# Fitting a minibinder to the proline dipeptidase PepQ

The starting design was a 63-residue minibinder with an acidic N-terminal tail followed by three helices. It sat against the proline dipeptidase PepQ from Mesomycoplasma, whose sequence here may represent a single domain.

Target: MKKTVVYEVNKSKFIPYFFNIETVEEINSIIQKIKKEHKKARHICYAYIINEQKMGFFDDGEPRGTAGKPLLCFLQLKKQMNSLIIVVRYFGGTKLGAGKLLRSYVKAASLII

Starting design: DEDDDDMDMEDLMAEFREFLEELREQGKNDEVEELIEIFREFRRNGDEDEFLAQLVKLIIKAQ

The predicted pose of the binder on its target:
């Protein structure tokens, strides 16, 4: 049974979700459900791997290289296929900087798989 | 809004000095050496994609 996991740093909250998926087309409906549950989230970032020829990521306005690509790297290192990782972020009022932001996305993902 | 800034290499390096100090305090000497080498390689070749991949790998390993 999936539990809600929250990673918090400097009052920013990072909430990871993991889904098994068969096709890229499934992603949009999953993201829309997450958006409805998290209407005030600042960013909803994700990465997916269907197979070695079909993978991708999305930063949703985070600085390039801090969210989506690290999450994709994470999935690759965990050897995940047919998989989608989503991290929802609420801004805590204090800028984290690119390095801490990157570490936070990877840490949040680690807590769910 | 402030979290939407593009990645800044100066900020990234400052954060990883903090990460390195955390690893030292935890006695994770192998990971300290790995982080230093990751930075050295990046400074030699400027390969941001490889730097990011190696960094994520270390973060996972150090947990």
């Amino acid at each position: 049974m999936k539990k809600t996991v929250v990673y918090e740093v400097n009052k920013s909250k990072f909430i990871p979700y993991f889904f098994n998926i068969e096709t890229v087309e499934e992603i949009n409906s999953i993201i829309q459900k997450i958006k409805k549950e998290h209407k005030k989230a600042r960013h909803i970032c994700y990465a997916y791997i269907i197979n070695e020829q079909k993978m991708g990521f999305f930063d949703d306005g985070e600085p390039r290289g801090t969210a989506g690509k690290p999450l994709l790297c994470f999935l690759q290192l965990k050897k995940q296929m047919n998989s989608l990782i989503i991290v929802v972020r609420y801004f805590g009022g204090t800028k984290l900087g690119a390095g801490k932001l990157l570490r936070s996305y990877v840490k949040a993902a680690s807590l769910i798989i | 809004d402030e979290d939407d800034d593009d990645m800044d290499m100066e900020d990234l390096m400052a954060e990883f000095r903090e990460f390195l100090e955390e690893l030292r305090e935890q006695g994770k000497n192998d990971e300290v050496e790995e982080l230093i080498e990751i930075f050295r390689e990046f400074r030699r070749n400027g390969d941001e994609d490889e730097f990011l991949a190696q960094l994520v790998k270390l973060i996972i390993k150090a947990q």

The binder's third helix laid Leu52, Val56, Ile59 and Ile60 across a largely hydrophobic target surface that included Pro70, Cys73, Phe74, Leu77 and Val106. Its first helix offered Glu15, Glu18 and Glu22 to the target's Lys100 and Arg103, while the tail ran along neighboring loops.

All structures and binding changes here were computed, and none was checked by experiment. Each mutant was built from, and compared with, the best design up to that point, called the reference.

## 1. Positions 4 and 63

With aspartate 4 changed to glutamate and glutamine 63 to glutamate, predicted binding was unchanged. Binder Asp4 had only grazed target Gly61, and Glu4 found no lasting partner. Glu63 kept the hydrogen bond to target Ser110, which either an amide or a carboxylate can accept, but gave up packing against Lys107. The starting design remained the reference.

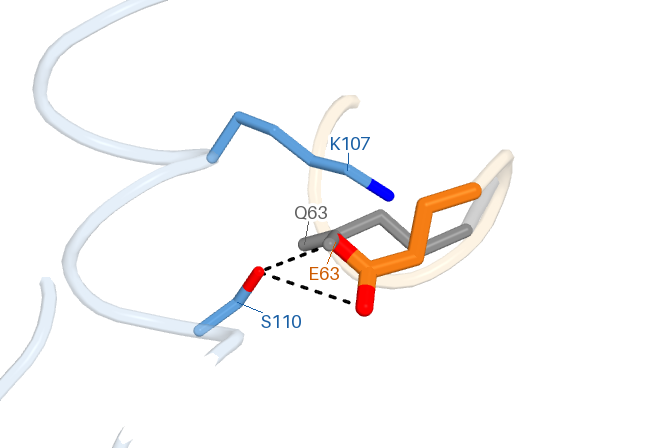
Glutamine 63 to glutamate beside target Lys107 and Ser110, with the old side chain in gray, the new one in orange and target residues in blue. Dashes in these pictures mark polar contacts in a single prediction; the text follows the consensus of the predictions, so the two can differ.

## 2. Positions 3 and 55

Changing aspartate 3 to tyrosine and leucine 55 to lysine was predicted to be severely damaging. The mutant could not be placed reliably on the target. Binder Asp3 had merely brushed target residues such as Glu62 and Pro63, and Leu55 had no persistent partner, so the old contacts did not explain the result. A charge among the third helix's hydrophobic residues may have disturbed the fold, though the tyrosine could also have been responsible.

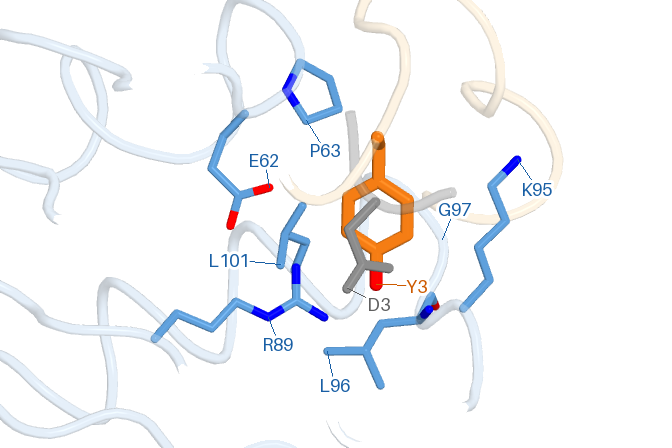
Aspartate 3 to tyrosine, overlaid on the reference pose near target Glu62, Pro63, Arg89 and Lys95.

## 3. Positions 6 and 7

The replacements aspartate 6 to glutamate and methionine 7 to glutamate were predicted to be tolerated. Binder Met7 had rested on target Gly65 and Thr66, and Asp6 had skimmed Pro63 and Arg64. Neither glutamate held a contact, and the pose shifted. This stretch of tail seemed dispensable, and the reference stayed as it was.

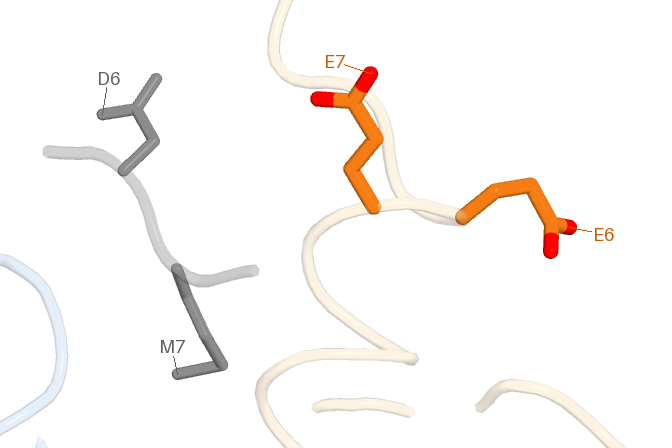
Methionine 7 to glutamate and aspartate 6 to glutamate, with the old binder overlaid on the new pose and no target residue near enough to draw.

## 4. Positions 1 and 59

A mutant with aspartate 1 to valine and isoleucine 59 to methionine scored level with the reference and was not kept. Val1 lost a faint contact with target Arg42. The longer, flexible Met59 retained target Arg103 and Val106 and also reached Leu102, while binder Glu15 gained a salt bridge to Lys100. The added contacts brought no predicted benefit.

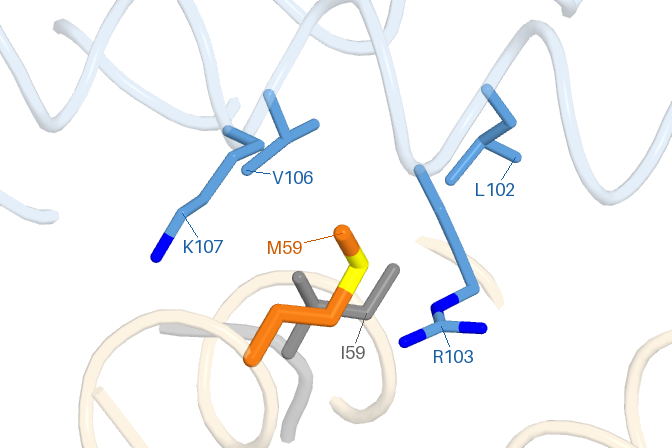
Isoleucine 59 to methionine among target Leu102, Arg103, Val106 and Lys107.

## 5. Positions 4 and 15

Aspartate 4 to glutamate, combined with glutamate 15 to aspartate, came out ahead in the prediction and became the reference. Like the glutamate before it, binder Asp15 lay against target Gly99 and Lys100 and formed a salt bridge with Arg103. Elsewhere, binder Leu55 now met Leu102. Glu4 again had no stable contact, so the shorter acid may have let the binder seat more closely, although neither replacement was tested alone.

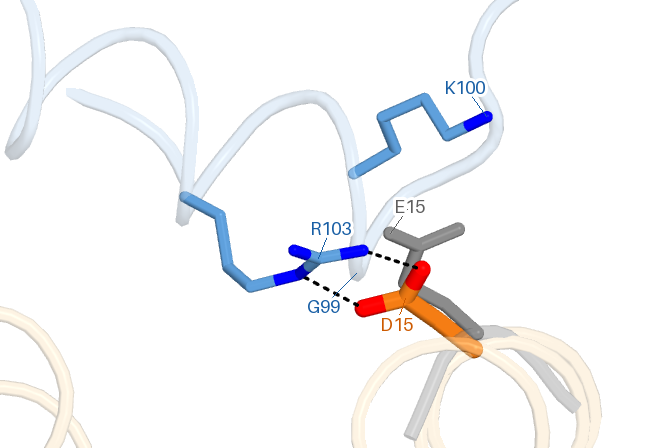
Glutamate 15 to aspartate next to target Gly99, Lys100 and Arg103.

## 6. Positions 7 and 56

Predicted binding was reduced by methionine 7 to arginine together with valine 56 to threonine. Binder Arg7 traded packing on target Gly65, Thr66 and Ala98 for a hydrogen bond to the backbone of Arg64, bringing like charges close together. Thr56 kept the valine's contacts except for target Pro70, and binder Leu52 slipped off Pro70 and Cys73. Repulsion and looser packing were both plausible costs.

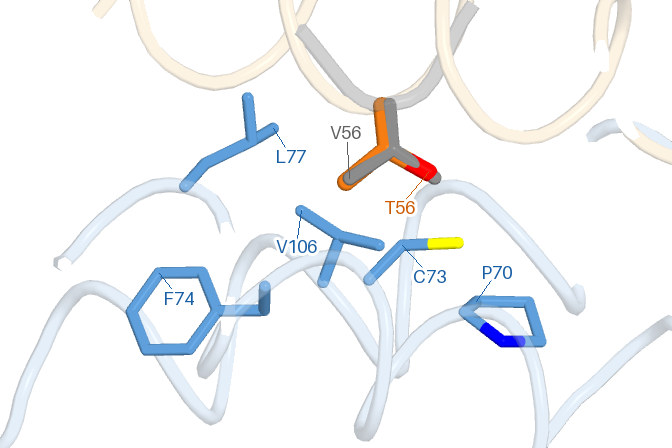
Valine 56 to threonine facing target Pro70, Cys73, Phe74, Leu77 and Val106.

## 7. Positions 12 and 60

Leucine 12 to isoleucine and isoleucine 60 to leucine left predicted binding about where it was, so the reference stood. Binder Ile12 settled against target Ala98, whereas the leucine had only brushed Gly99. Leu60 kept Phe74 and exchanged Leu77 for Val106. Binder Asp15 lost its salt bridge to Arg103 but gained hydrogen bonds to the backbone of Ala98 and Gly99, perhaps an even trade.

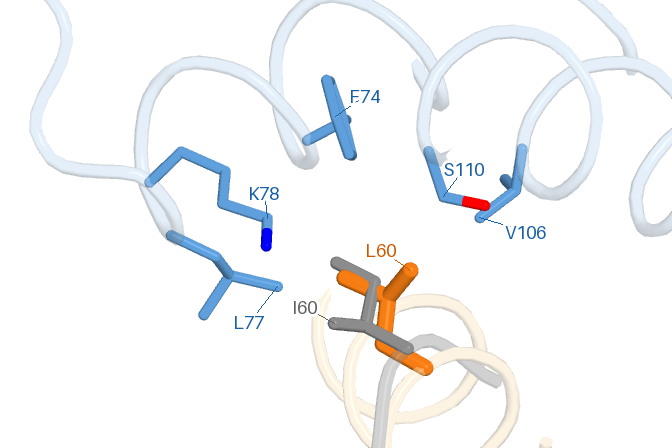
Isoleucine 60 to leucine near target Phe74, Leu77 and Val106.

## 8. Positions 15 and 59

The pair aspartate 15 to alanine and isoleucine 59 to aspartate was computed to be strongly unfavorable. Binder Ala15 lost the salt bridge to target Arg103 and retained only slight contact with Gly99. Asp59 formed its own bridge to Arg103 but let go of Val106. Binder Asp49 and Leu52 also parted from Lys69, and Leu52 from Pro70. The new ion pair apparently could not make up for the lost acid and hydrophobic packing together.

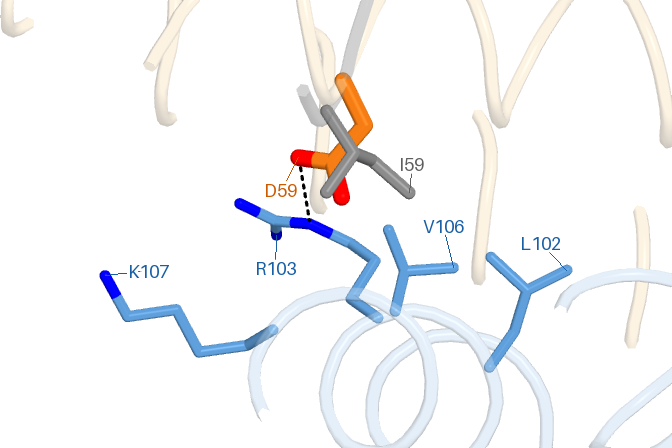
Isoleucine 59 to aspartate beside target Leu102, Arg103, Val106 and Lys107.

## 9. Positions 5 and 57

Aspartate 5 to serine with lysine 57 to arginine made no real difference to the prediction, and neither was retained. Binder residue 5 only skimmed the loop around target Pro63 in either form. Arg57 leaned on target Leu77 just as the lysine had, probably through the nonpolar stem both side chains share.

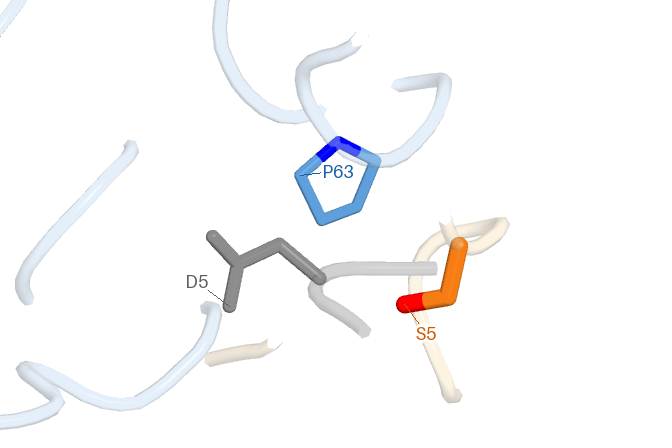
Aspartate 5 to serine near target Pro63, with the old binder overlaid on the new pose.

## 10. Positions 52 and 57

Leucine 52 to isoleucine and lysine 57 to glutamate improved predicted binding, and both were carried forward. Binder Ile52 kept target Lys69, Pro70 and Leu102, and touched Gly65 in place of Cys73. Glu57 still lay on Leu77 despite its reversed charge. Binder Glu48 gained a salt bridge to Arg64 as Asp49 lost one to Lys69. The gain could have reflected isoleucine's branched shape, a more negative binder facing a basic surface, or both.

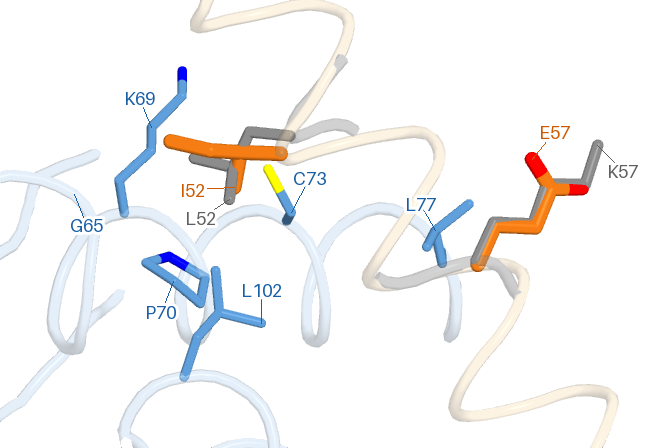
Leucine 52 to isoleucine and lysine 57 to glutamate against target Gly65, Lys69, Pro70, Cys73, Leu77 and Leu102.

## 11. Positions 1 and 19

With aspartate 1 to serine and phenylalanine 19 to alanine, the mutant came out behind in the prediction. Ser1 gave up only a glancing contact with target Lys95. Binder Phe19 had lain against Arg103, a natural partner for an aromatic ring, and alanine could not reach it. Binder Leu55 also left Leu102, although Asp49 now touched Lys69. Since valine at position 1 had been tolerated, the missing ring was the likelier cause.

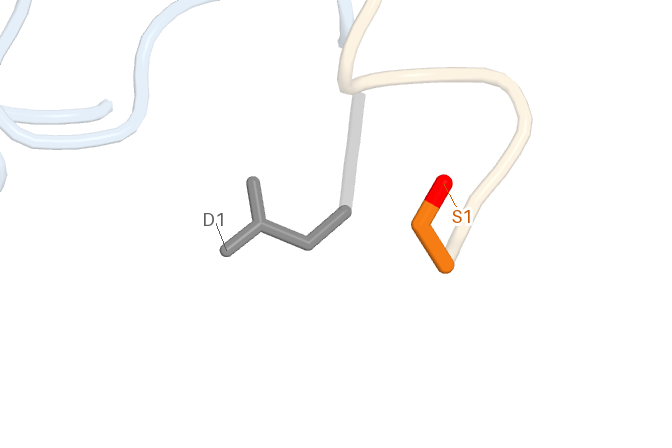
Aspartate 1 to serine, with the old binder overlaid on the new pose and no target residue within drawing range.

## 12. Positions 15 and 56

Aspartate 15 to glutamine plus valine 56 to leucine scored far below the reference. No dependable pose emerged, so only the old contacts offered clues. Binder Asp15 had paired with target Arg103 and hydrogen-bonded to the backbone of Lys100, and glutamine removed its charge. Val56 had been surrounded by target Pro70, Cys73, Phe74, Leu77 and Val106, where leucine may have been too bulky. The two effects could not be separated.

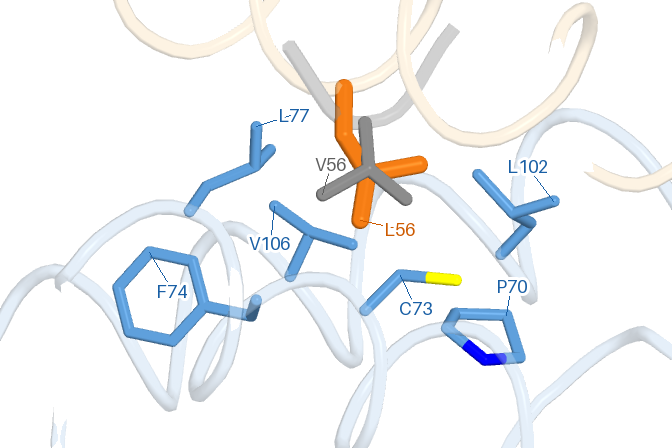
Valine 56 to leucine amid target Pro70, Cys73, Phe74, Leu77, Leu102 and Val106.

## 13. Positions 2 and 18

Predicted binding held steady after glutamate 2 to alanine and glutamate 18 to glutamine, leaving the reference in place. Binder Ala2 shed a salt bridge to target Arg89, along with a likely repulsion from Glu62. Gln18 lost the bridge to Lys100 and just grazed Arg103. Ion pairs at the edge of an interface often contribute little, because water competes for the charges.

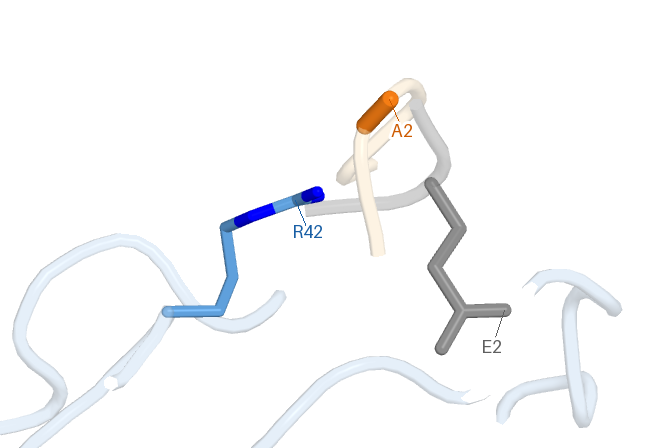
Glutamate 2 to alanine near target Arg42, with the old binder overlaid on the new pose.

## 14. Positions 53 and 56

Alanine 53 to phenylalanine with valine 56 to threonine was predicted to be advantageous, and this mutant became the reference. Binder Ala53 had scarcely reached target Cys73 and Leu77, whereas the ring packed against both. Thr56, similar in shape to valine, again kept Cys73, Phe74, Leu77 and Val106 while losing Pro70. Because the same threonine had appeared in the unfavorable mutant 6, the added hydrophobic coverage from Phe53 was the more plausible source of the gain.

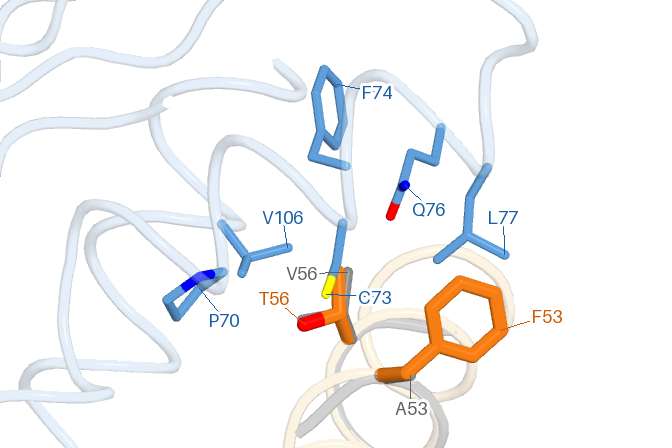
Valine 56 to threonine and alanine 53 to phenylalanine against target Pro70, Cys73, Phe74, Gln76, Leu77 and Val106.

## 15. Positions 29 and 48

Asparagine 29 to tyrosine and glutamate 48 to glutamine were computed to be neutral and were not adopted. Binder residue 29, in the second helix, engaged the target in neither form. Gln48 lost the salt bridge to target Arg64 at no evident cost, suggesting that this bridge had not driven the gain in mutant 10.

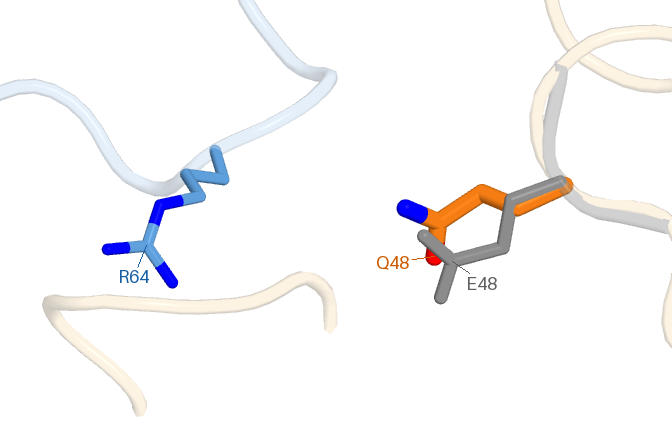
Glutamate 48 to glutamine beside target Arg64.

## 16. Positions 4 and 15

Glutamate 4 to methionine and aspartate 15 to glutamate scored below the reference. Binder Met4 lost light contacts with target Glu62, Pro63 and Arg64. Glu15 kept Gly99 but lost both Lys100 and the salt bridge to Arg103. In the tail, binder Asp5 lost a backbone hydrogen bond to Arg64, and Met7 left Gly65. Together with mutant 5, this pointed toward the shorter acid at position 15, though position 4 changed both times.

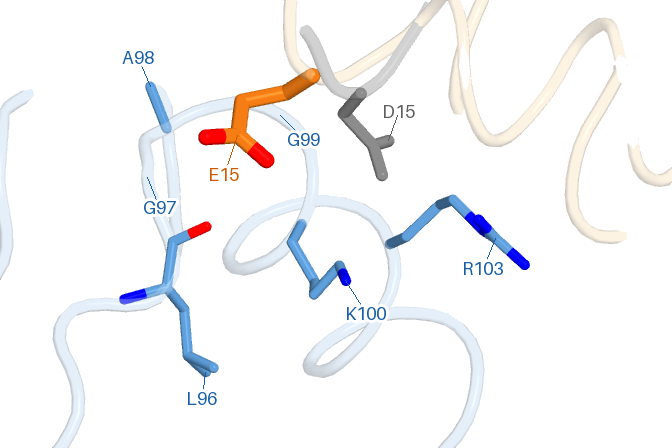
Aspartate 15 to glutamate near target Gly97, Ala98, Gly99, Lys100 and Arg103.

## The best design and what the target wants

Mutant 14 was the best overall, coming out far ahead of the start in the prediction, with a confidently modelled interface. It carried Glu4, Asp15, Ile52, Phe53, Thr56 and Glu57.

Final design: DEDEDDMDMEDLMADFREFLEELREQGKNDEVEELIEIFREFRRNGDEDEFIFQLTELIIKAQ

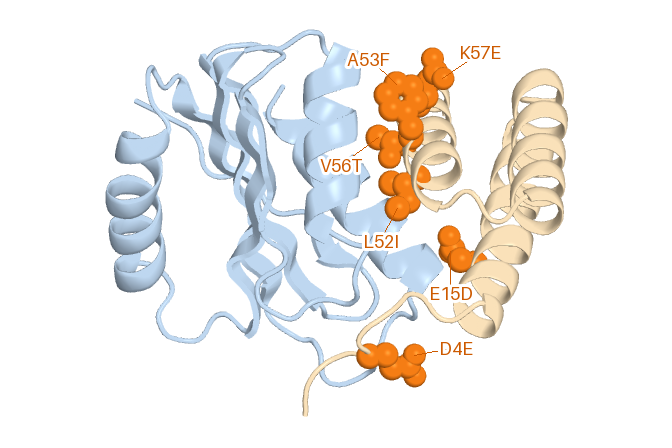
The final complex, with the target in pale blue, the binder in pale orange and side chains that differ from the start as orange spheres.

The predictions favored a third helix that covered the target's hydrophobic patch, from Pro70 and Leu77 across to Leu102 and Val106. On the binder, that meant isoleucine at 52, an aromatic ring at 53, a compact valine or threonine at 56, and nonpolar side chains at 55, 59 and 60. Glutamate suited position 57. From the first helix, they favored a short acid at 15 near target Gly99, Lys100 and Arg103, with Phe19 lying against that arginine. Much of the tail, and the salt bridges from binder positions 18 and 48, appeared negotiable.

Since replacements came in pairs, the warnings were inferences. The predictions argued against charges at binder positions 55 and 59, extra bulk at 56, removing the acid at 15 or the ring at 19, and placing a positive side chain beside target Arg64.